Side-chain replacements in a nanobody against a single-stranded DNA-binding protein

The starting design is a 113-residue nanobody, modelled against a single-stranded DNA-binding protein from Chloroflexota. Every structure and binding outcome here is computed rather than measured.

Target: MEGFHGTVNRVELIGRLGQEPEARQVGTGQVVRLRIATHYPQRTEGDQAAYGTEWFSVEAWDRLGEQCTEFLHAGSRVRVVGRLTTQSWEDGETGERRQRTVIRATDVLFLDQAGSERVPSGVEANG

Starting design: EVQLVESGGGVVQPGGSLRLSCVASRITYIILLAAWYRQTPGNQRDWLATIDVDGGADYADSVKGRFTVSRDNAKNTVYLQMNSLRPEDTALYYCRDLVGGYWGQGTLVTVSS

This is the structural model for those sequences.
Amino acid sequence: MEGFHGTVNRVELIGRLGQEPEARQVGTGQVVRLRIATHYPQRTEGDQAAYGTEWFSVEAWDRLGEQCTEFLHAGSRVRVVGRLTTQSWEDGETGERRQRTVIRATDVLFLDQAGSERVPSGVEANG
Amino acid sequence: EVQLVESGGGVVQPGGSLRLSCVASRITYIILLAAWYRQTPGNQRDWLATIDVDGGADYADSVKGRFTVSRDNAKNTVYLQMNSLRPEDTALYYCRDLVGGYWGQGTLVTVSS
């Protein structure tokens, strides 16, 4: 994989949406925000597994964003490829400068199947 | 197998409050992402709120500021506090484990004068 002008900024993750996609118009384009949860193991004590949650804000623009709003819902499983970007703003209440890291998506693969809850099988998968 | 059980639904007047509970049937089961949904007849289930295992929460715009999701991990219970209820909040309310894919059976909330 070659970097742009000798640099690389690439993120890939698989996770689940924690909320419905949120779409906004920005000029003539559309941006869709996805909130994606991933889980990681924590140190365990005894027999119980412990987990943490890491959240990522993902922005999908234009046609990619439109596809996300059409097909994704809270709980949907996705693979996202994109790049890290930093957004800055001034806090409206305190006046302080705030920053957050956002992933600008270049690809979103929809990993759920329609009807993802199990259906008792009276119908075999063709194979 | 895990079952989720909602409770706390009922009839209230507009402007009233209710607190819904969702309990997993197995005390050792960890709900990594819990969500609340609601459904009116003839419509799809609408997502309302999600809470992670650490207590971080997100809300649908339609309920933000009026509903609060919380959890008590010692009781293996997730809550939905509903305030300033309106007639359009009348629905069957469901708890869902987003990671495990389990749904509860639902608890009915009716808001009427």

Numbering runs sequentially along each chain, with no antibody scheme. The nanobody sits against several target strands and their adjoining loops. In CDR1, Leu32 rests against the target's His39 and Tyr51, and Leu33 against Ala37, His39 and Trp55. In CDR2, Thr50 lies against target Gly18 and hydrogen-bonds to its backbone, Asp52 contacts Thr53 and Trp55 and hydrogen-bonds to the latter, and Asp58 forms a salt bridge with Arg35. Leu98 of CDR3 covers target Gly75. From the framework, Tyr37 hydrogen-bonds to the backbone of target Ala74, and Trp47 meets Gln19, Glu20 and Ala74.

Step 1. Computationally, the binder carrying D54L and L98T binds far less well than the starting design. Asp54 only grazes target Gly52 and Thr53, while Leu98 covers Gly75. The variant has no reliable pose, so its contacts cannot tell us which replacement is responsible.

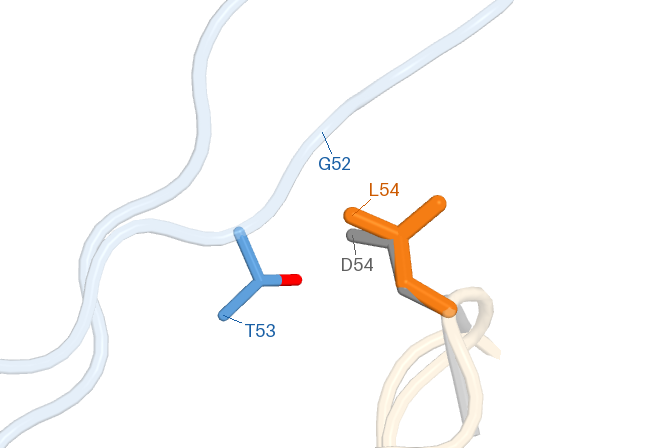
D54L, laid onto the earlier pose near target Gly52 and Thr53, with the old side chain gray, the new one orange and target residues blue. Throughout, dashed lines are the polar contacts of just the one model drawn; the text counts only contacts that most of the models share.

Step 2. With L32T and V99I, predicted affinity falls sharply. Leu32 lies against target His39 and Tyr51, whereas Val99 just brushes Arg16 and His39. A shorter, more polar threonine may cover those rings poorly, but the placement is uncertain and the two effects cannot be separated.

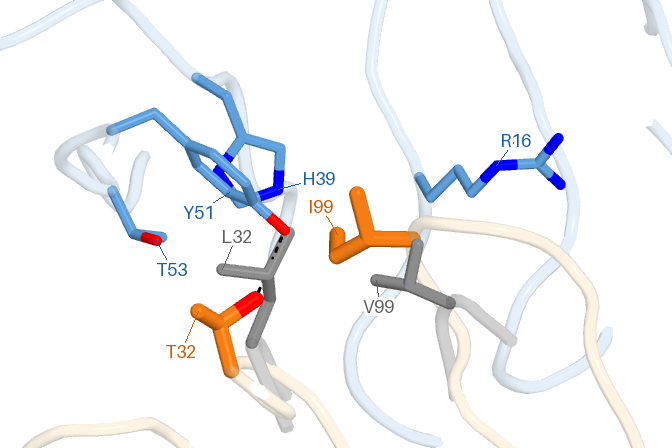
L32T and V99I, with target Arg16, His39, Tyr51 and Thr53.

Step 3. D52V is predicted to be unfavorable for binding. Valine keeps the contacts with target Thr53 and Trp55 and adds His39, but cannot hydrogen-bond to Trp55. The pose shifts: binder Val99 gains Arg16, while Leu33 loses His39 and Trp47 loses Ala74. The added nonpolar contact apparently fails to make up for these losses.

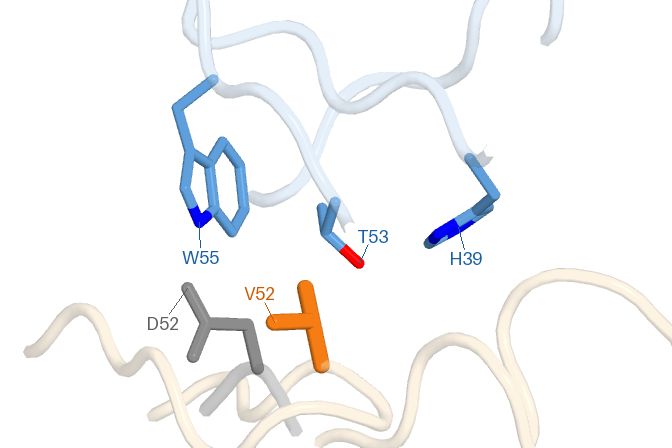
D52V, with target His39, Thr53 and Trp55.

Step 4. Against the best design so far, L32S with L98V likely loses on binding by a wide margin. Both replacements shorten leucines that touch the target, at His39 and Tyr51 and at Gly75 respectively. Lost nonpolar surface is a plausible cause, though no dependable pose emerges to confirm it.

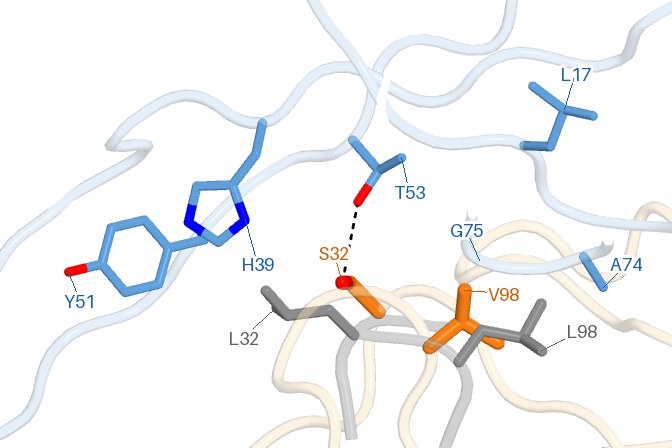
L32S and L98V, with target residues including His39, Tyr51, Ala74 and Gly75.

Step 5. In the model, the binder carrying D52W and D58N binds much less well. Tryptophan puts a large ring where Asp52 hydrogen-bonds to target Trp55, and asparagine removes the charge that pairs with Arg35. Either could matter, and the variant cannot be placed with confidence.

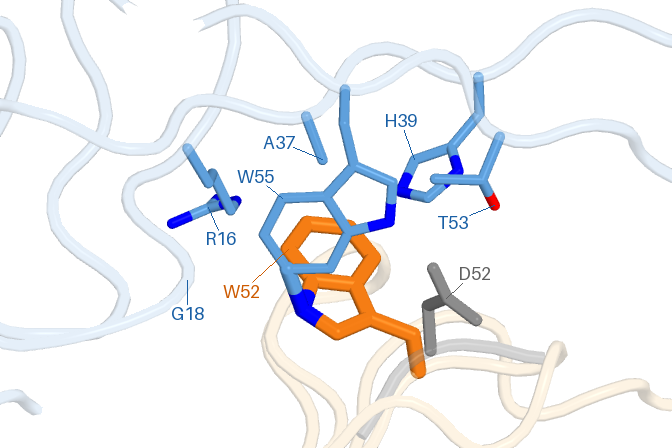
D52W, with target residues including Ala37, His39, Thr53 and Trp55.

Step 6. Given L33V and V99L, affinity will probably drop steeply. Leu33 reaches target Ala37, His39 and Trp55, which valine may be too short to do, while leucine adds bulk at position 99 beside Arg16 and His39. The pose is too uncertain to check either idea, and the starting design remains the best so far.

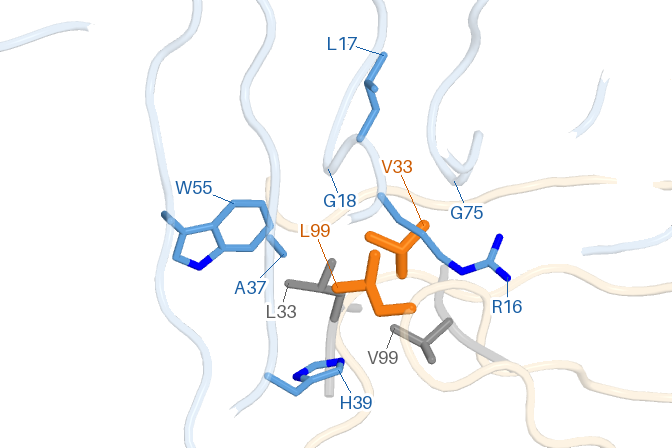
V99L and L33V, with target residues including Arg16, Ala37, His39 and Trp55.

Step 7. The pair L98M and G101D is computed to be favorable, and both are carried forward. Met98 keeps target Gly75, adds Ala74 and makes a backbone hydrogen bond to Arg16. Gly101 has no lasting contact, but Asp101 forms a salt bridge with Arg16. The pose shifts, and the gains seem to outweigh two like-charge approaches: Asp101 to target Asp112, and binder Arg96 to Arg16. Neither replacement can take the credit alone.

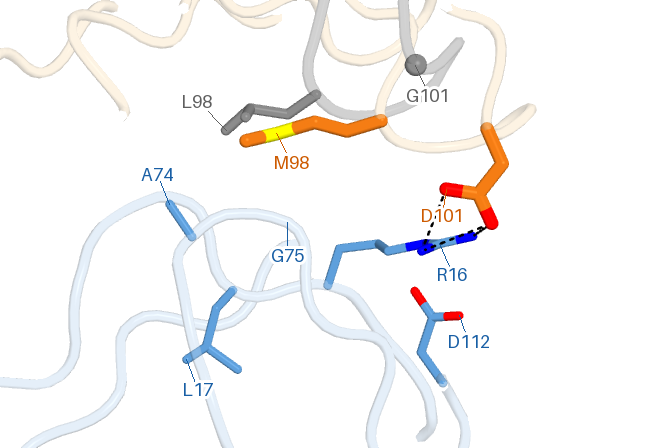
L98M and G101D, with target Arg16, Leu17, Ala74, Gly75 and Asp112.

Step 8. Against this new best design, D58K likely loses heavily on binding. By now Asp58 has left its salt bridge and only skims target Gln19. Lysine may be repelled by the nearby Arg35, although no trustworthy pose is available to show it.

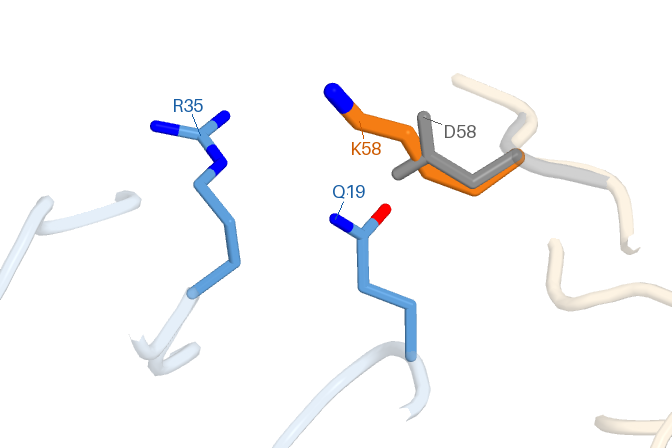
D58K, laid onto the earlier pose, with target Gln19 and Arg35.

Step 9. Computationally, the binder carrying D101E binds far less well than the best design so far. Asp101 pairs with target Arg16 while lying close to Asp112. Glutamate carries the same charge one carbon farther out, which may fit badly between those opposite charges. The model settles on no clear placement, so this remains a guess.

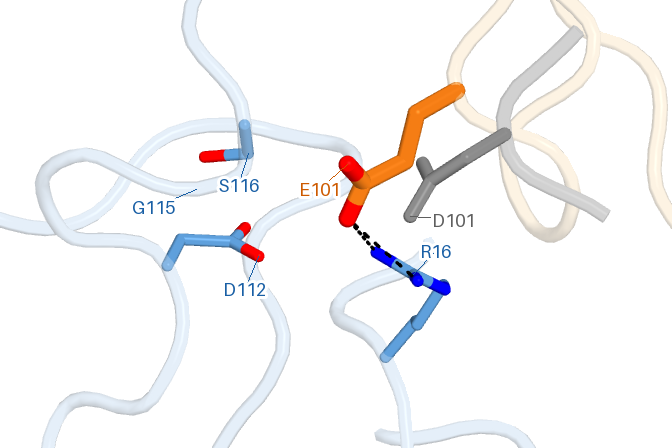
D101E, with target Arg16, Asp112, Gly115 and Ser116.

Step 10. With T28G and M98L, a large fall in affinity is expected. Position 28 in CDR1 has no steady contact before or after. Leu98 retains target Gly75 and the backbone bond to Arg16 but loses Ala74. As the pose shifts, binder Val99 loses its own backbone bond to Arg16, while Trp47 gains Glu20 and Asp58 settles against Gln19. Unbranched methionine may seat CDR3 better, though glycine could also loosen CDR1.

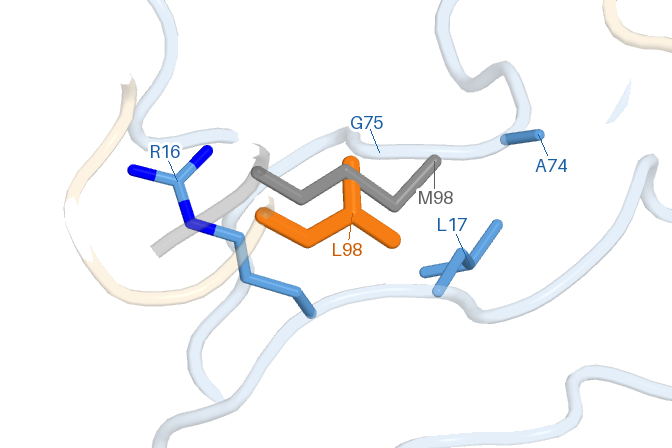
M98L, with target Arg16, Leu17, Ala74 and Gly75.

Step 11. D54G with V99E is predicted to favor binding, and both are kept. Gly54 gives up only glancing contacts with target Tyr51, Gly52 and Thr53. Glu99 preserves the backbone bond to Arg16, adds a salt bridge to it, and both touches and hydrogen-bonds to His39. An acid suits these neighbors chemically, but the step does not isolate its contribution.

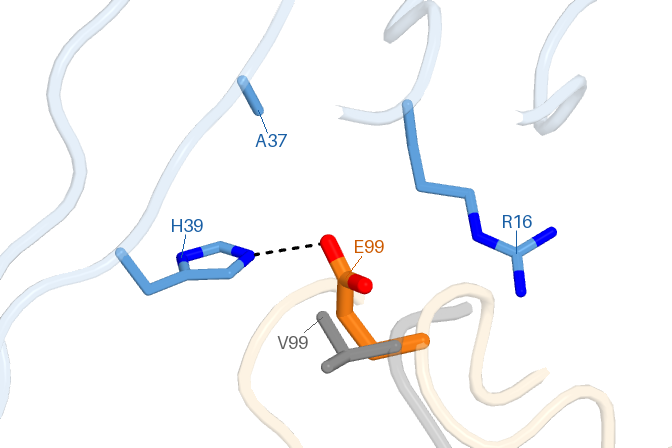
V99E, with target Arg16, Ala37 and His39.

Step 12. Against the best design so far, D58L likely wins on binding, and it is carried forward. Where aspartate hardly reaches target Gln19, leucine lies against Gly18, Gln19 and Trp55. Because this is a lone replacement, the predicted gain belongs to it, probably through nonpolar contact with the tryptophan ring and the neighboring loop.

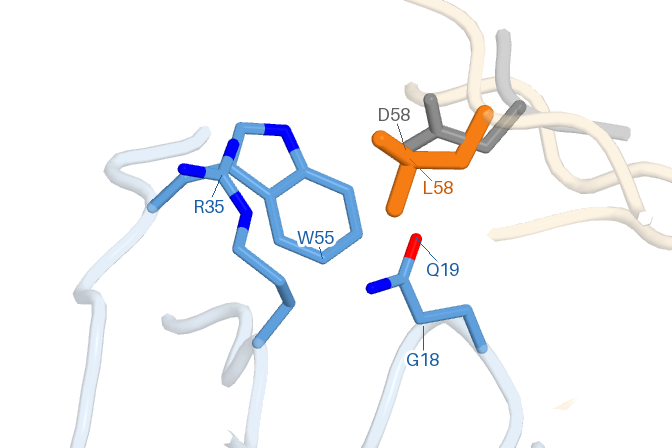
D58L, with target Gly18, Gln19, Arg35 and Trp55.

Step 13. In the model, the binder carrying D52S and D101Q binds comparably to the best design so far, and neither replacement is kept. Ser52 touches target Thr53 and Trp55 without the hydrogen bond. Asp101 by now only brushes Arg16, and Gln101 is similarly peripheral. Binder Leu58 gains Arg35, Arg96 no longer sits close to Arg16, and Glu99 trades its backbone bond to Arg16 for simple contact. These changes may cancel, but the Trp55 bond appears dispensable here.

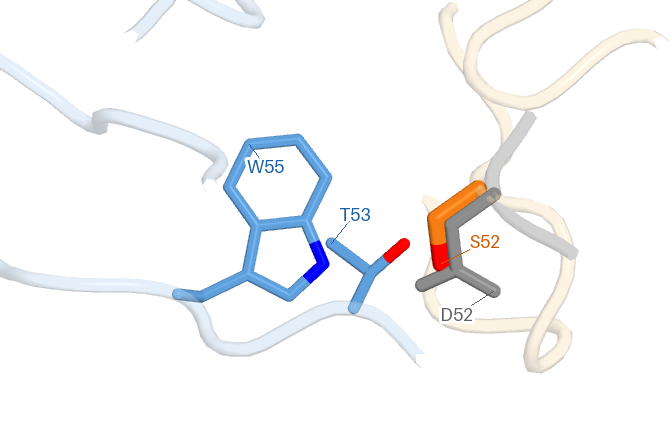
D52S, with target Thr53 and Trp55.

Step 14. Given L33S and D101E, affinity will probably decrease greatly. Ser33 exchanges leucine's contacts with target Arg16, Ala37 and Trp55 for a hydrogen bond to His39. Glu101 forms a salt bridge with Arg16 but approaches Asp112. The pose shifts, with binder Trp47 gaining Glu20 and Glu99 losing its backbone bond to Arg16. Stripping away the leucine looks costly, yet D101E fares badly alone in step 9, so either may be responsible.

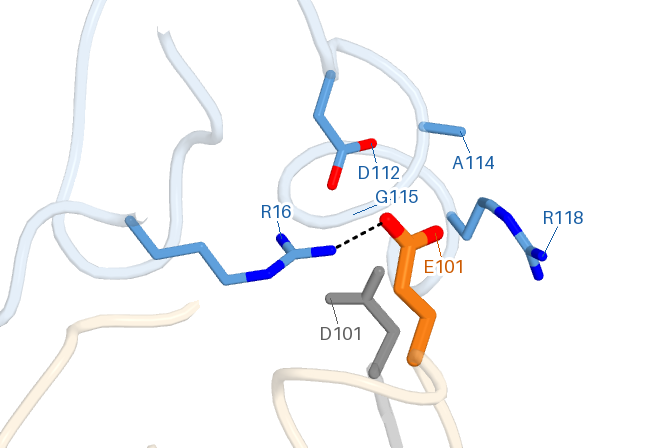
D101E, with target Arg16, Asp112, Ala114, Gly115 and Arg118.

Step 15. T28G with E99V has essentially no predicted effect, and the pair is not adopted. Position 28 again stays clear of the target. Val99 keeps the backbone bond to Arg16 and the contact with His39, losing the salt bridge and the His39 hydrogen bond. Unless glycine compensates, those polar links add little here, which cautions against crediting Glu99 for step 11. The tolerance of T28G also points toward M98L as the trouble in step 10.

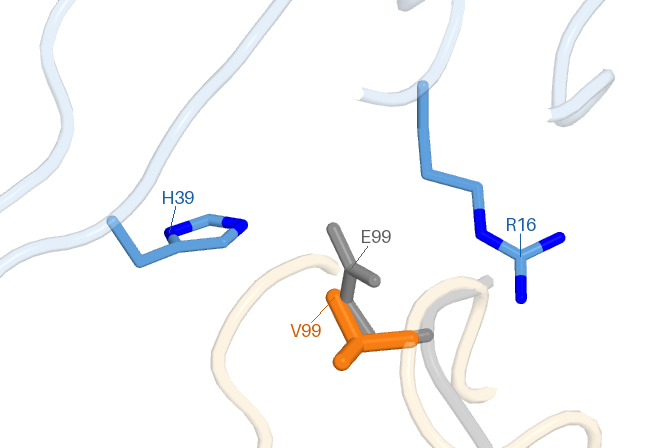
E99V, with target Arg16 and His39.

Step 16. Against the best design so far, D101N likely ties on binding, so aspartate stays. Asparagine swaps a faint contact with target Arg16 for one with Ser116, and binder Glu99 touches Arg16 without its backbone bond. A charge at position 101 seems unnecessary at this stage.

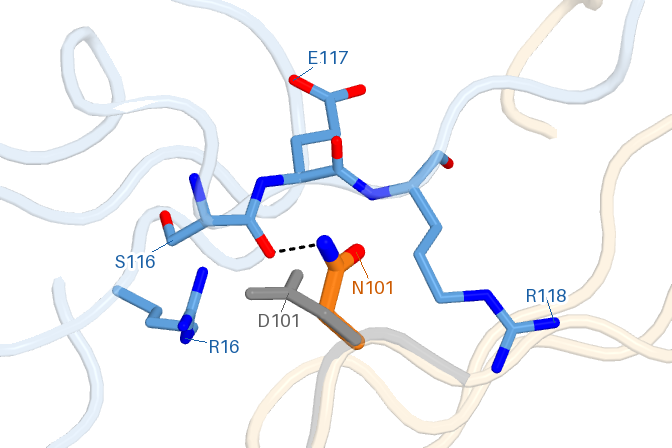
D101N, with target Arg16, Ser116, Glu117 and Arg118.

Step 17. Computationally, the binder carrying T50L binds much less well. Leucine still touches target Gly18 and adds Trp55, but lacks the hydroxyl that hydrogen-bonds to the Gly18 backbone. It may leave that backbone group covered and without a partner, or crowd a spot sized for threonine.

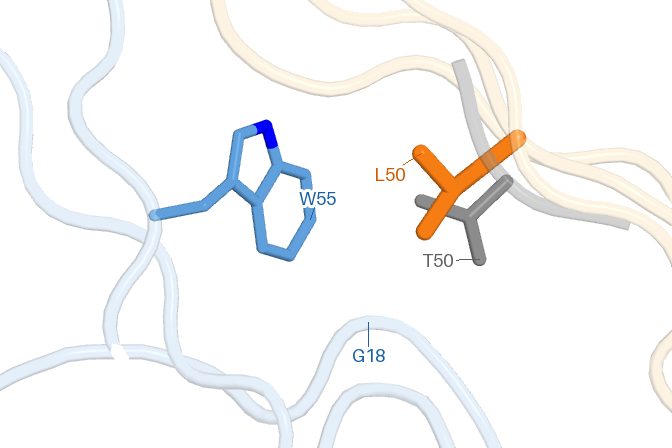
T50L, with target Gly18 and Trp55.

Step 18. With L58Q and G100P, predicted affinity declines sharply. Gln58 retains target Gln19 and Trp55 but loses Gly18. Pro100 just grazes Arg16, where glycine has no steady contact, and neighboring Glu99 loses its backbone bond to Arg16 and its hydrogen bond to His39. Proline may bend CDR3 out of position, and glutamine makes position 58 more polar; their shares are unresolved.

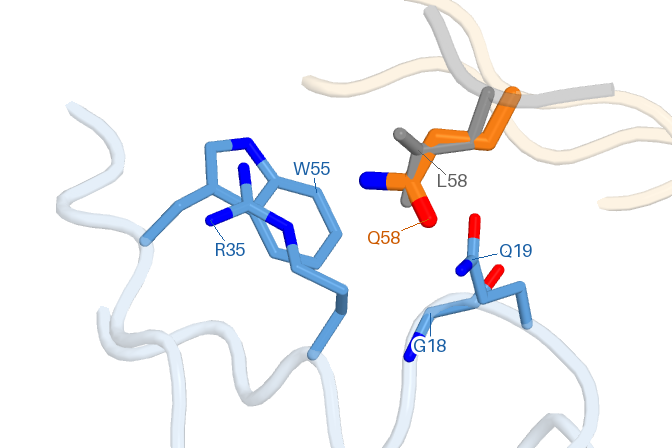
L58Q, with target Gly18, Gln19, Arg35 and Trp55.

The best design overall comes from step 12 and carries D54G, D58L, L98M, V99E and G101D. It is predicted to bind far better than the start, with a confidently modelled interface.

Final design: EVQLVESGGGVVQPGGSLRLSCVASRITYIILLAAWYRQTPGNQRDWLATIDVGGGALYADSVKGRFTVSRDNAKNTVYLQMNSLRPEDTALYYCRDMEGDYWGQGTLVTVSS

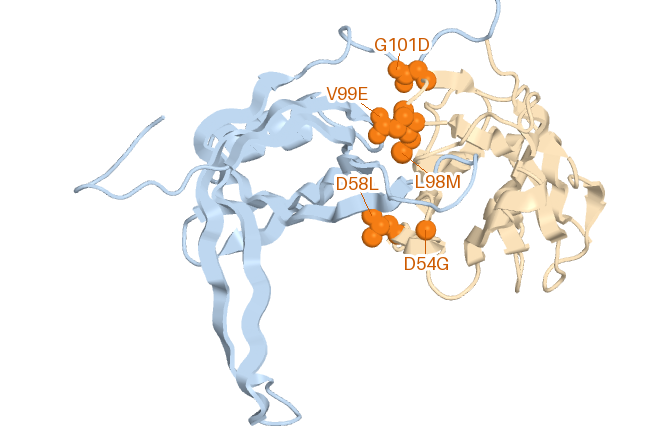
The final complex, with the target pale blue, the binder pale orange and side chains that differ from the start as orange spheres.

The predictions favor a binder that covers the target's Trp55, His39 and Tyr51 with nonpolar side chains while meeting exposed backbone with hydrogen bonds. The clearest evidence comes from lone replacements: leucine at binder position 58, against Gly18, Gln19 and Trp55, and threonine at 50, bonded to the Gly18 backbone. Leu32 and Leu33 also appear worth keeping, although they change only in pairs. Position 52 seems to suit a small polar residue, aspartate or perhaps serine. Binder Tyr37, Trp47 and Arg96, all contacting target Ala74, belong to the final interface but are untested.

In CDR3, the predictions favor methionine at 98 over target Ala74 and Gly75, with the backbone of 98 and 99 running alongside Arg16. Charge pairing with Arg16 looks optional in the final setting, since valine at 99 and asparagine at 101 both appear in ties. The predictions argue against leucine at 50, valine at 52, lysine at 58 and glutamate at 101 and, less certainly, against proline at 100 or shorter side chains at 32, 33 and 98.